Student: The target is 6,7-dimethyl-8-ribityllumazine synthase from Mucorales, with this sequence: MSKTFQKGVSESAVKLDGSGLRIAIVHTRWNYALVDQMYKVVRESLINKHGVLPENIYTTTVSGSYELPMAAKQLIDASSAQANANLLGSPAASGEKKSSKPFDAVICLGLVIKGGTAHFEYICDAVTHGIMRVQLDTGVPVIFGVLTCYNDEQAIARATTEEGYAHSEEWAAAAVEQGLRRYVQL

The starting minibinder is: DDEEDLGDYDLDEASIQVIKAGISVLEKNKKKDKIKFRILDGNDVYYVKVYKEDGKVKAKLRKR

Folding the sequences together gives this model.
Amino acid sequence: MSKTFQKGVSESAVKLDGSGLRIAIVHTRWNYALVDQMYKVVRESLINKHGVLPENIYTTTVSGSYELPMAAKQLIDASSAQANANLLGSPAASGEKKSSKPFDAVICLGLVIKGGTAHFEYICDAVTHGIMRVQLDTGVPVIFGVLTCYNDEQAIARATTEEGYAHSEEWAAAAVEQGLRRYVQL
Amino acid sequence: DDEEDLGDYDLDEASIQVIKAGISVLEKNKKKDKIKFRILDGNDVYYVKVYKEDGKVKAKLRKR
């Protein structure tokens, strides 16, 4: 019997069993210090709250938020192609290393801080629609973990406070929930 | 000295950069005297207070 949690933490509707999921995390190198805080919280939540196995989390980076939709698509496509190649050339043998299945979900993390031009809004719009397009076109959930901020102070508050951590935990939960939904039999 | 900046904590470089960003933000903000946030470093949570004292911006950290 596990140790007691706070009452809100023990609610079963929040806990999802992610132990069978393979999840990719793509985060930007731009604004790295703050994005790293977001990444750390997401990864910790996947492992410690939802039971995702550390070896089933693949992490990579891109330069900036604009690159997130394509990176997600490339990872999804590559994981599917690798899974197909493994099926054809890799019979079910115990002890086979790095037998990858397709990613069940991709989490995109980024931080966009407004400059002095309308460029900010166009980038945020392109990333938002691009990520939605990738997930609908591929059928693989792609979690939109991109913070859009008007200044540095807001960026710090949204990435590093209790409220900001709650958003990162929600992104992890969404990835697990959406990943599990792919296996629902009706 | 160390206690006024980062204390004795062994933080990674990214965490230090977050604290420095908070210092820079407060230095530029003429309306606020302090900002508070927390950072995750390894398995530890640090509560950070950035504040103005004697015309200087300082940071204090408290583990968990």

Tutor: Every structure and binding outcome we discuss is a computational prediction rather than a measurement.

Student: Can the D1S variant out-bind the starting design?

Tutor: No, it is predicted to tie. Position 1 lies in a binder loop, where neither aspartate nor serine makes lasting contact with the target. The starting design remains the parent sequence, the best so far and the base for each swap.

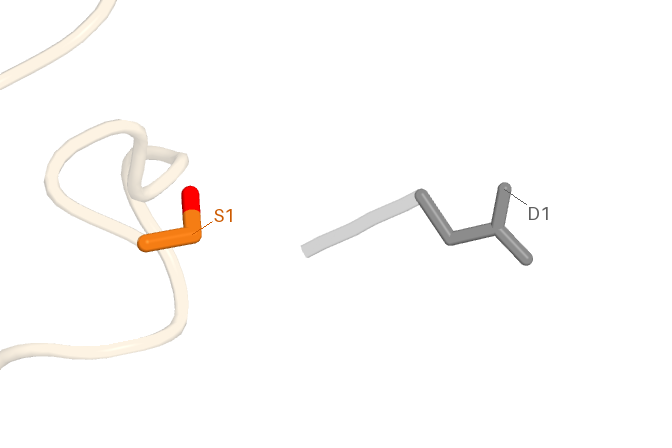
D1S, with the old binder laid onto the new pose, the old side chain gray and the new one orange; target residues, blue in close-ups, are too distant to appear here. Dashes in these pictures mark polar contacts in a single prediction; the text goes by what most predictions agree on, which may be fewer bonds.

Student: Could G22P give the binder a tighter hold on the target?

Tutor: No, a looser hold is predicted. G22, in the binder's first helix, just grazes target I156, and with proline there is no reliable bound pose. Proline adds bulk and lacks the backbone NH that a helix uses for hydrogen bonding, so crowding or distortion may be responsible. Glycine stays.

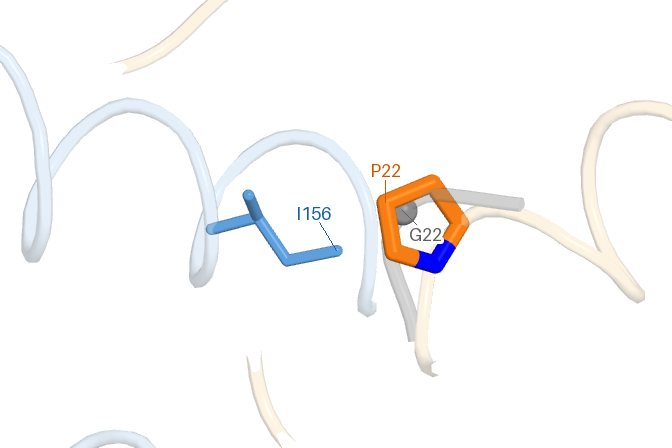
G22P beside target I156.

Student: Does F37T undermine what the parent sequence already does well?

Tutor: No, it keeps pace in the predictions. F37, on the binder's first strand, rests against target I156 and T160, while the smaller threonine only brushes T160. The ring's packing therefore seems dispensable here, but a tie leaves phenylalanine in place.

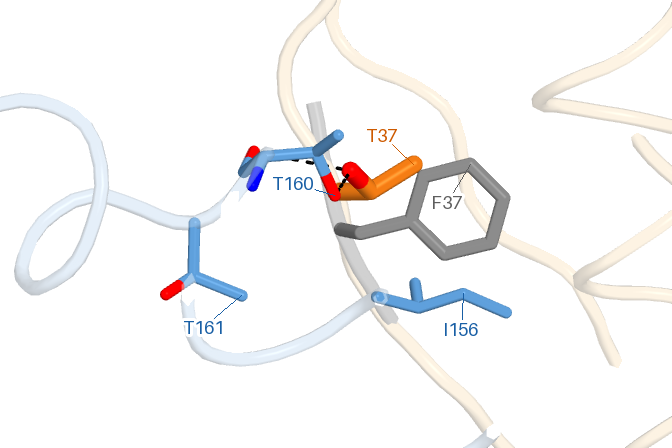
F37T with target I156, T160 and T161.

Student: Is V25H an upgrade?

Tutor: No, a predicted downgrade. V25, in the binder's first helix, nestles against target D152, E153 and I156. The histidine variant cannot be placed with confidence, perhaps because a larger, polar ring fits poorly where a compact nonpolar group sat. We keep valine.

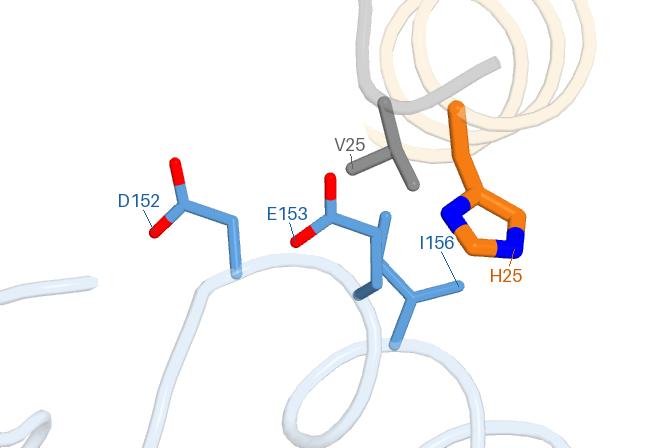
V25H with target D152, E153 and I156.

Student: Does I39L improve binding to the target?

Tutor: No, it's roughly neutral as modelled. I39, on the binder's first strand, lies against target Q37. Leucine preserves that contact, as suits a side chain of the same size and nonpolar character. Its backbone also gains a hydrogen bond to target Y165, without evident benefit, so the parent sequence keeps isoleucine.

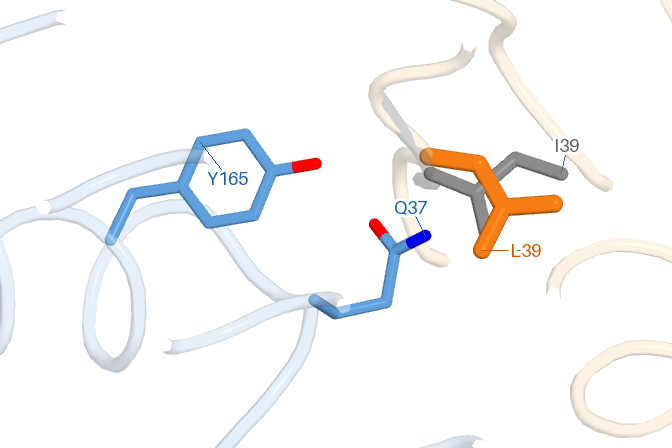
I39L with target Q37 and Y165.

Student: Does I39H leave binding unchanged?

Tutor: No, predicted binding goes down, and the swap is dropped. Where isoleucine leans on target Q37, histidine yields no trustworthy pose. Given that leucine is tolerated, this spot probably prefers an aliphatic side chain to a polar ring.

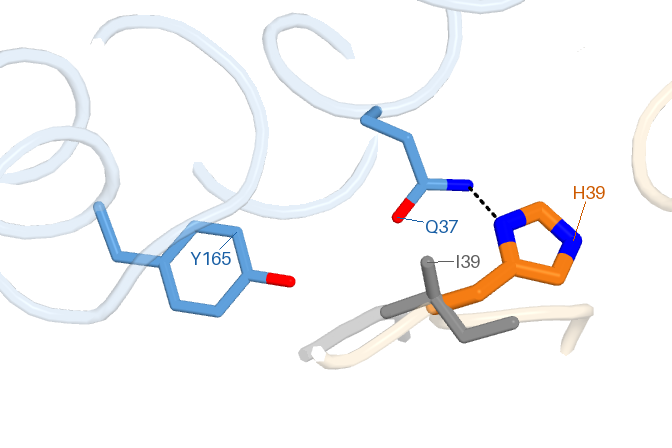
I39H with target Q37 and Y165.

Student: Can the D12N variant out-bind the parent sequence?

Tutor: No, it is predicted to fall short. D12, in a binder loop, forms a salt bridge with target K40, though it also sits near the like charge of target D36. Neutral asparagine would remove both the attraction and the repulsion, and no convincing pose emerges. The salt bridge may be the more important of the two. Aspartate stays.

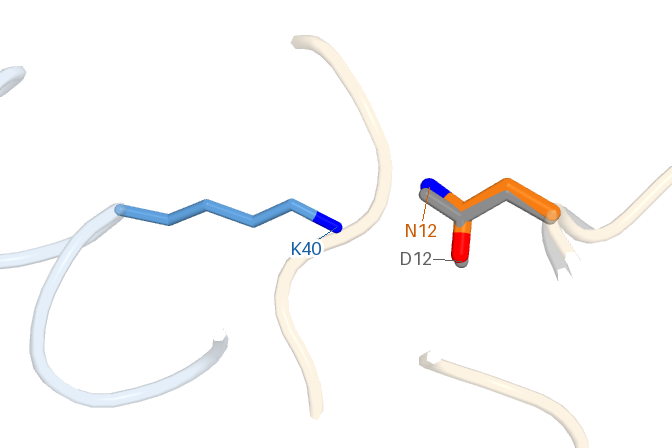
D12N beside target K40.

Student: Could I39T give the binder a tighter hold?

Tutor: No, the expected hold is looser, so isoleucine stays. Its contact with target Q37 gives way to an uncertain pose. Threonine branches close to the backbone just as isoleucine does, but is smaller and polar. Together with leucine and histidine, it suggests that nonpolar bulk matters more here than branching.

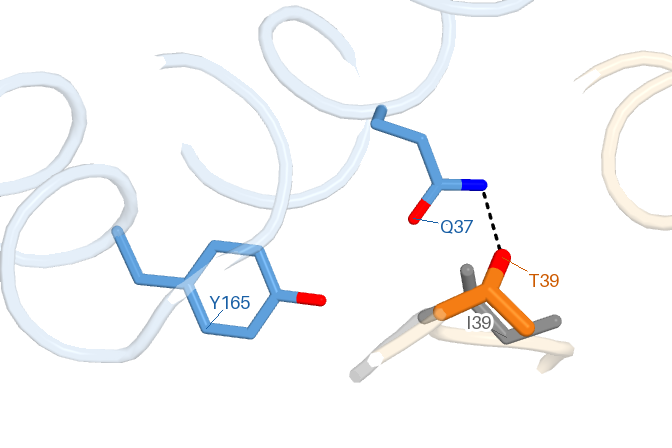
I39T with target Q37 and Y165.

Student: Does L40M undermine what the parent sequence does well?

Tutor: No, it builds on it, with a large predicted gain. L40, on the binder's first strand, touches target K40 and V41 and makes backbone hydrogen bonds to target Q37 and Y165. Methionine retains all this, extends the packing to target E44 and Y165, and adds a backbone hydrogen bond to target K40. Its longer, flexible chain probably reaches farther along the target helix while letting the backbone settle. L40M joins the parent sequence.

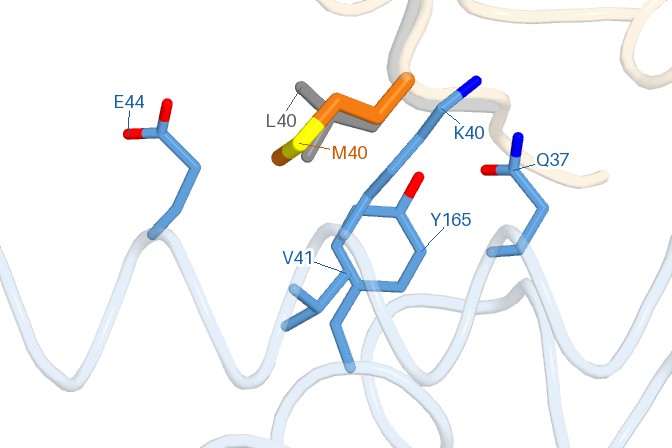
L40M with target Q37, K40, V41, E44 and Y165.

Student: Is V18A an upgrade on this new parent sequence?

Tutor: No, a steep downgrade in predicted binding. V18, in the binder's first helix, covers target A33 and L34, whereas alanine reaches only A33. Binder S15 gains a hydrogen bond to target K40, but that apparently cannot make up for the lost hydrophobic contact. Valine is retained.

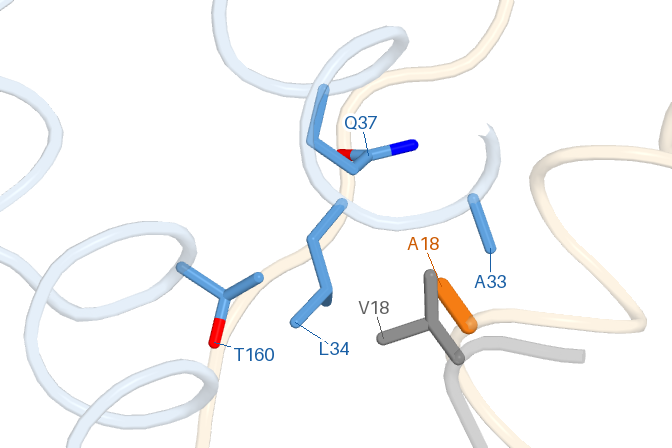
V18A with target A33, L34, Q37 and T160.

Student: Does A14R improve binding?

Tutor: No, it makes predicted binding far worse. A14, in the binder's first helix, tucks against target Y32 and D36. Arginine could in principle pair with that aspartate, yet the variant has no dependable pose. There may be too little room for it, and alanine stays.

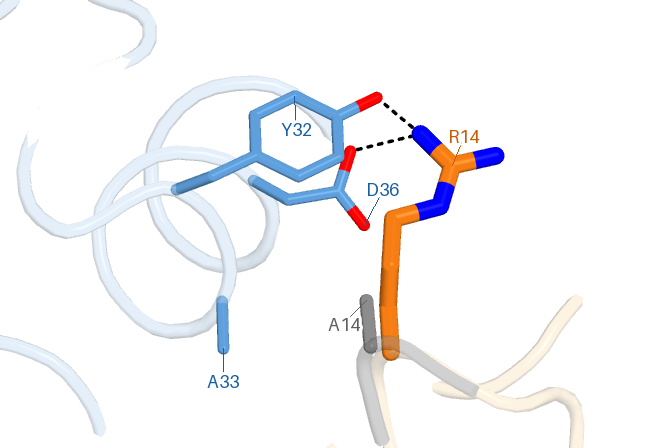
A14R with target Y32, A33 and D36.

Student: Does A14N leave binding unchanged?

Tutor: No, computed binding drops sharply, and the swap is discarded. Asparagine still touches target Y32, and trades alanine's packing against target D36 for a hydrogen bond. Those contacts alone don't explain the drop. Fitting a larger polar group here, and stripping away its water, may cost more than the bond returns.

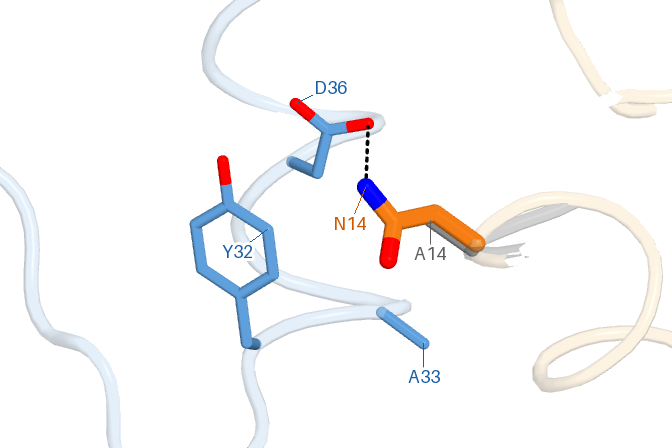
A14N with target Y32, A33 and D36.

Student: Can the A14I variant out-bind the parent sequence?

Tutor: No, it falls far short in the predictions. Alanine's fit against target Y32 and D36 is replaced by a doubtful placement. Since charged, polar and nonpolar replacements all do badly, size is the likeliest shared problem. We keep alanine.

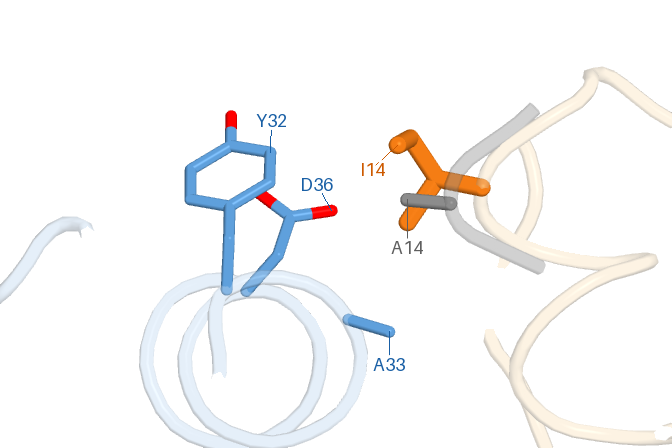
A14I with target Y32, A33 and D36.

Student: Could M40Y tighten the binder's hold?

Tutor: No, the modelled hold is far looser. Methionine lies across target K40, V41, E44 and Y165, while the tyrosine variant finds no clear pose. A broad, rigid ring probably cannot follow a surface that accepts leucine and favors flexible methionine. The parent sequence keeps M40.

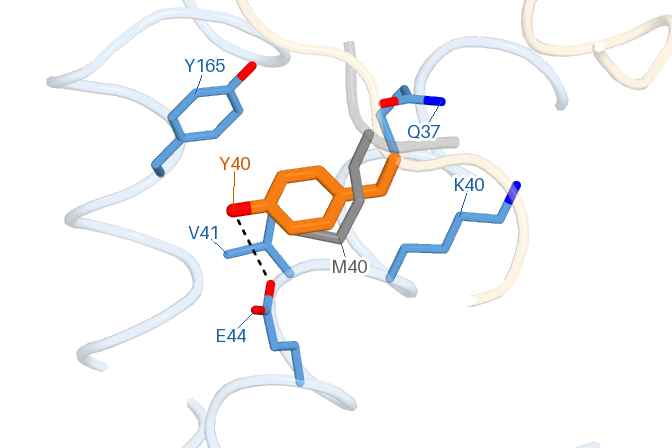
M40Y with target Q37, K40, V41, E44 and Y165.

Student: Does R38M undermine what the parent sequence already does well?

Tutor: No, it builds on it, and the predicted gain is large. R38, on the binder's first strand, shares a backbone-to-backbone hydrogen bond with target T160, lies against target E162 and Y165, and forms a salt bridge with that glutamate. Methionine gives up the bridge but keeps the rest, adding contact with target T161 and further backbone hydrogen bonding to T160. Meanwhile R64, in a binder loop, takes up a salt bridge with target E162. Methionine may fit this target loop better while the charge pairing survives elsewhere. R38M is carried forward alongside L40M.

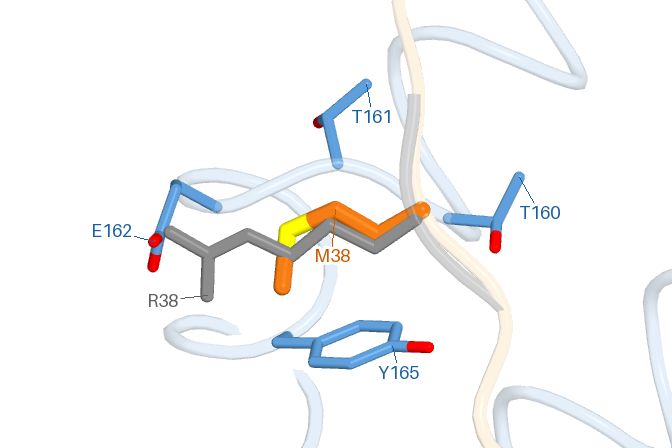
R38M with target T160, T161, E162 and Y165.

Student: Is G22I an upgrade?

Tutor: No, a major predicted downgrade. Isoleucine presses against target I156, which glycine only skims, but other contacts disappear: binder K32's salt bridge with target E153, binder F37's packing against I156, and a backbone hydrogen bond from binder M38 to target T160. The added bulk plausibly wedges the surfaces apart, which would also fit the proline result. Glycine stays.

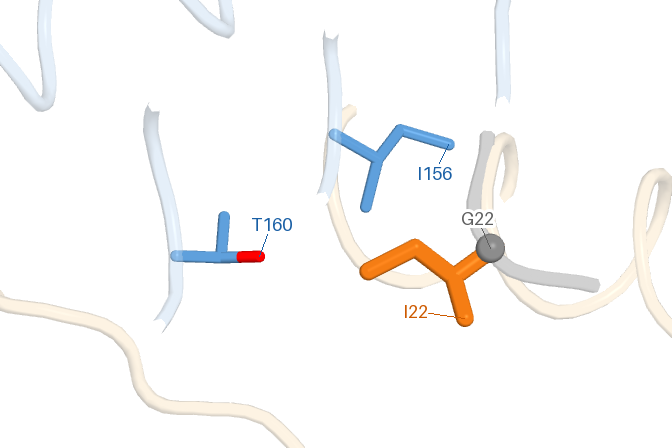
G22I with target I156 and T160.

Student: Does V25N improve binding?

Tutor: No, it is expected to make binding worse. In the current parent sequence, valine touches target D152 and E153. Asparagine touches only E153, and binder N29 loses its hydrogen bond to that residue. As with histidine, a polar replacement seems to fit less well despite the acidic neighbors, so valine remains.

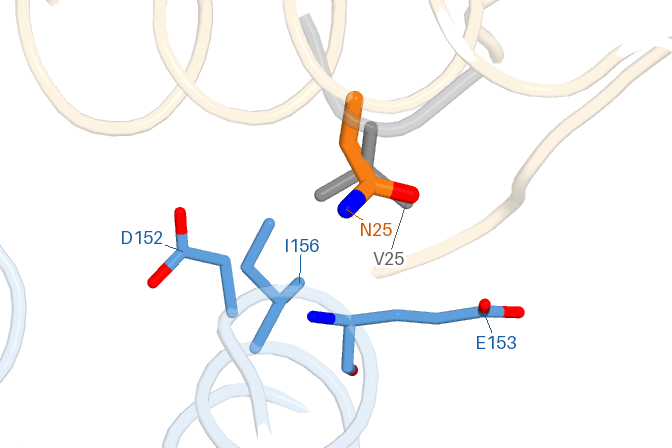
V25N with target D152, E153 and I156.

Student: Does E27A leave binding unchanged?

Tutor: Yes, predicted binding is about the same. Position 27 is in the binder's first helix, but neither glutamate nor alanine engages the target consistently. The swap is not adopted.

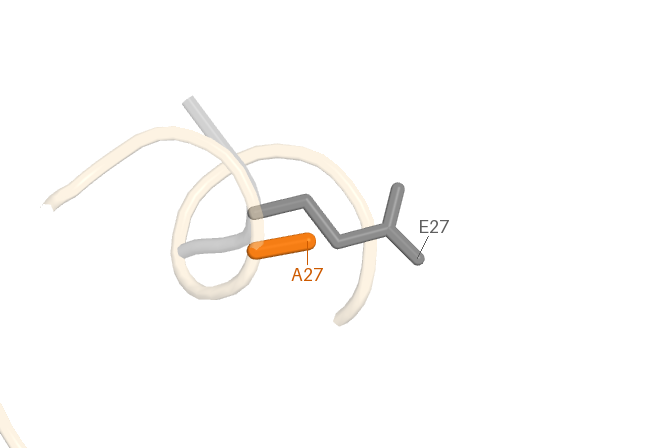
E27A, with no target residue near enough to be drawn.

Student: Which design comes out best overall?

Tutor: The one carrying L40M and R38M, which has a confidently modelled interface and is predicted to bind far better than the start. Its sequence is: DDEEDLGDYDLDEASIQVIKAGISVLEKNKKKDKIKFMIMDGNDVYYVKVYKEDGKVKAKLRKR

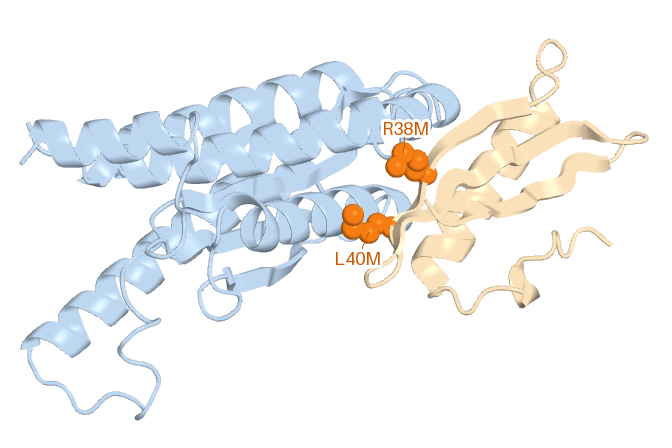
The whole final complex, with the target pale blue, the binder pale orange and the side chains changed by R38M and L40M as orange spheres.

Student: So what does this target want from a binder?

Tutor: On the binder's first strand, the predictions favor flexible, nonpolar side chains over a backbone that hydrogen-bonds to the target. Methionine suits position 38, against target T161, E162 and Y165, and position 40, against target K40, V41, E44 and Y165. Between them, isoleucine or leucine serves at 39, while 37 tolerates threonine in place of phenylalanine.

Along the binder's first helix, they favor closely matched sizes: alanine at 14 against target Y32 and D36, valine at 18 over target A33 and L34, glycine at 22 opposite target I156, and valine at 25 beside target D152 and E153.

In the binder's loops, they favor aspartate at 12 to pair with target K40. Binder N29 and K32 also meet target E153, and binder R64 meets target E162, though no variant tests these directly.

The predictions argue against enlarging binder positions 14 or 22, shrinking 18, neutralizing 12, placing polar side chains at 25 or 39, or putting tyrosine at 40. A new hydrogen bond or packing contact is not enough by itself, so judge each swap by what happens across the whole modelled interface.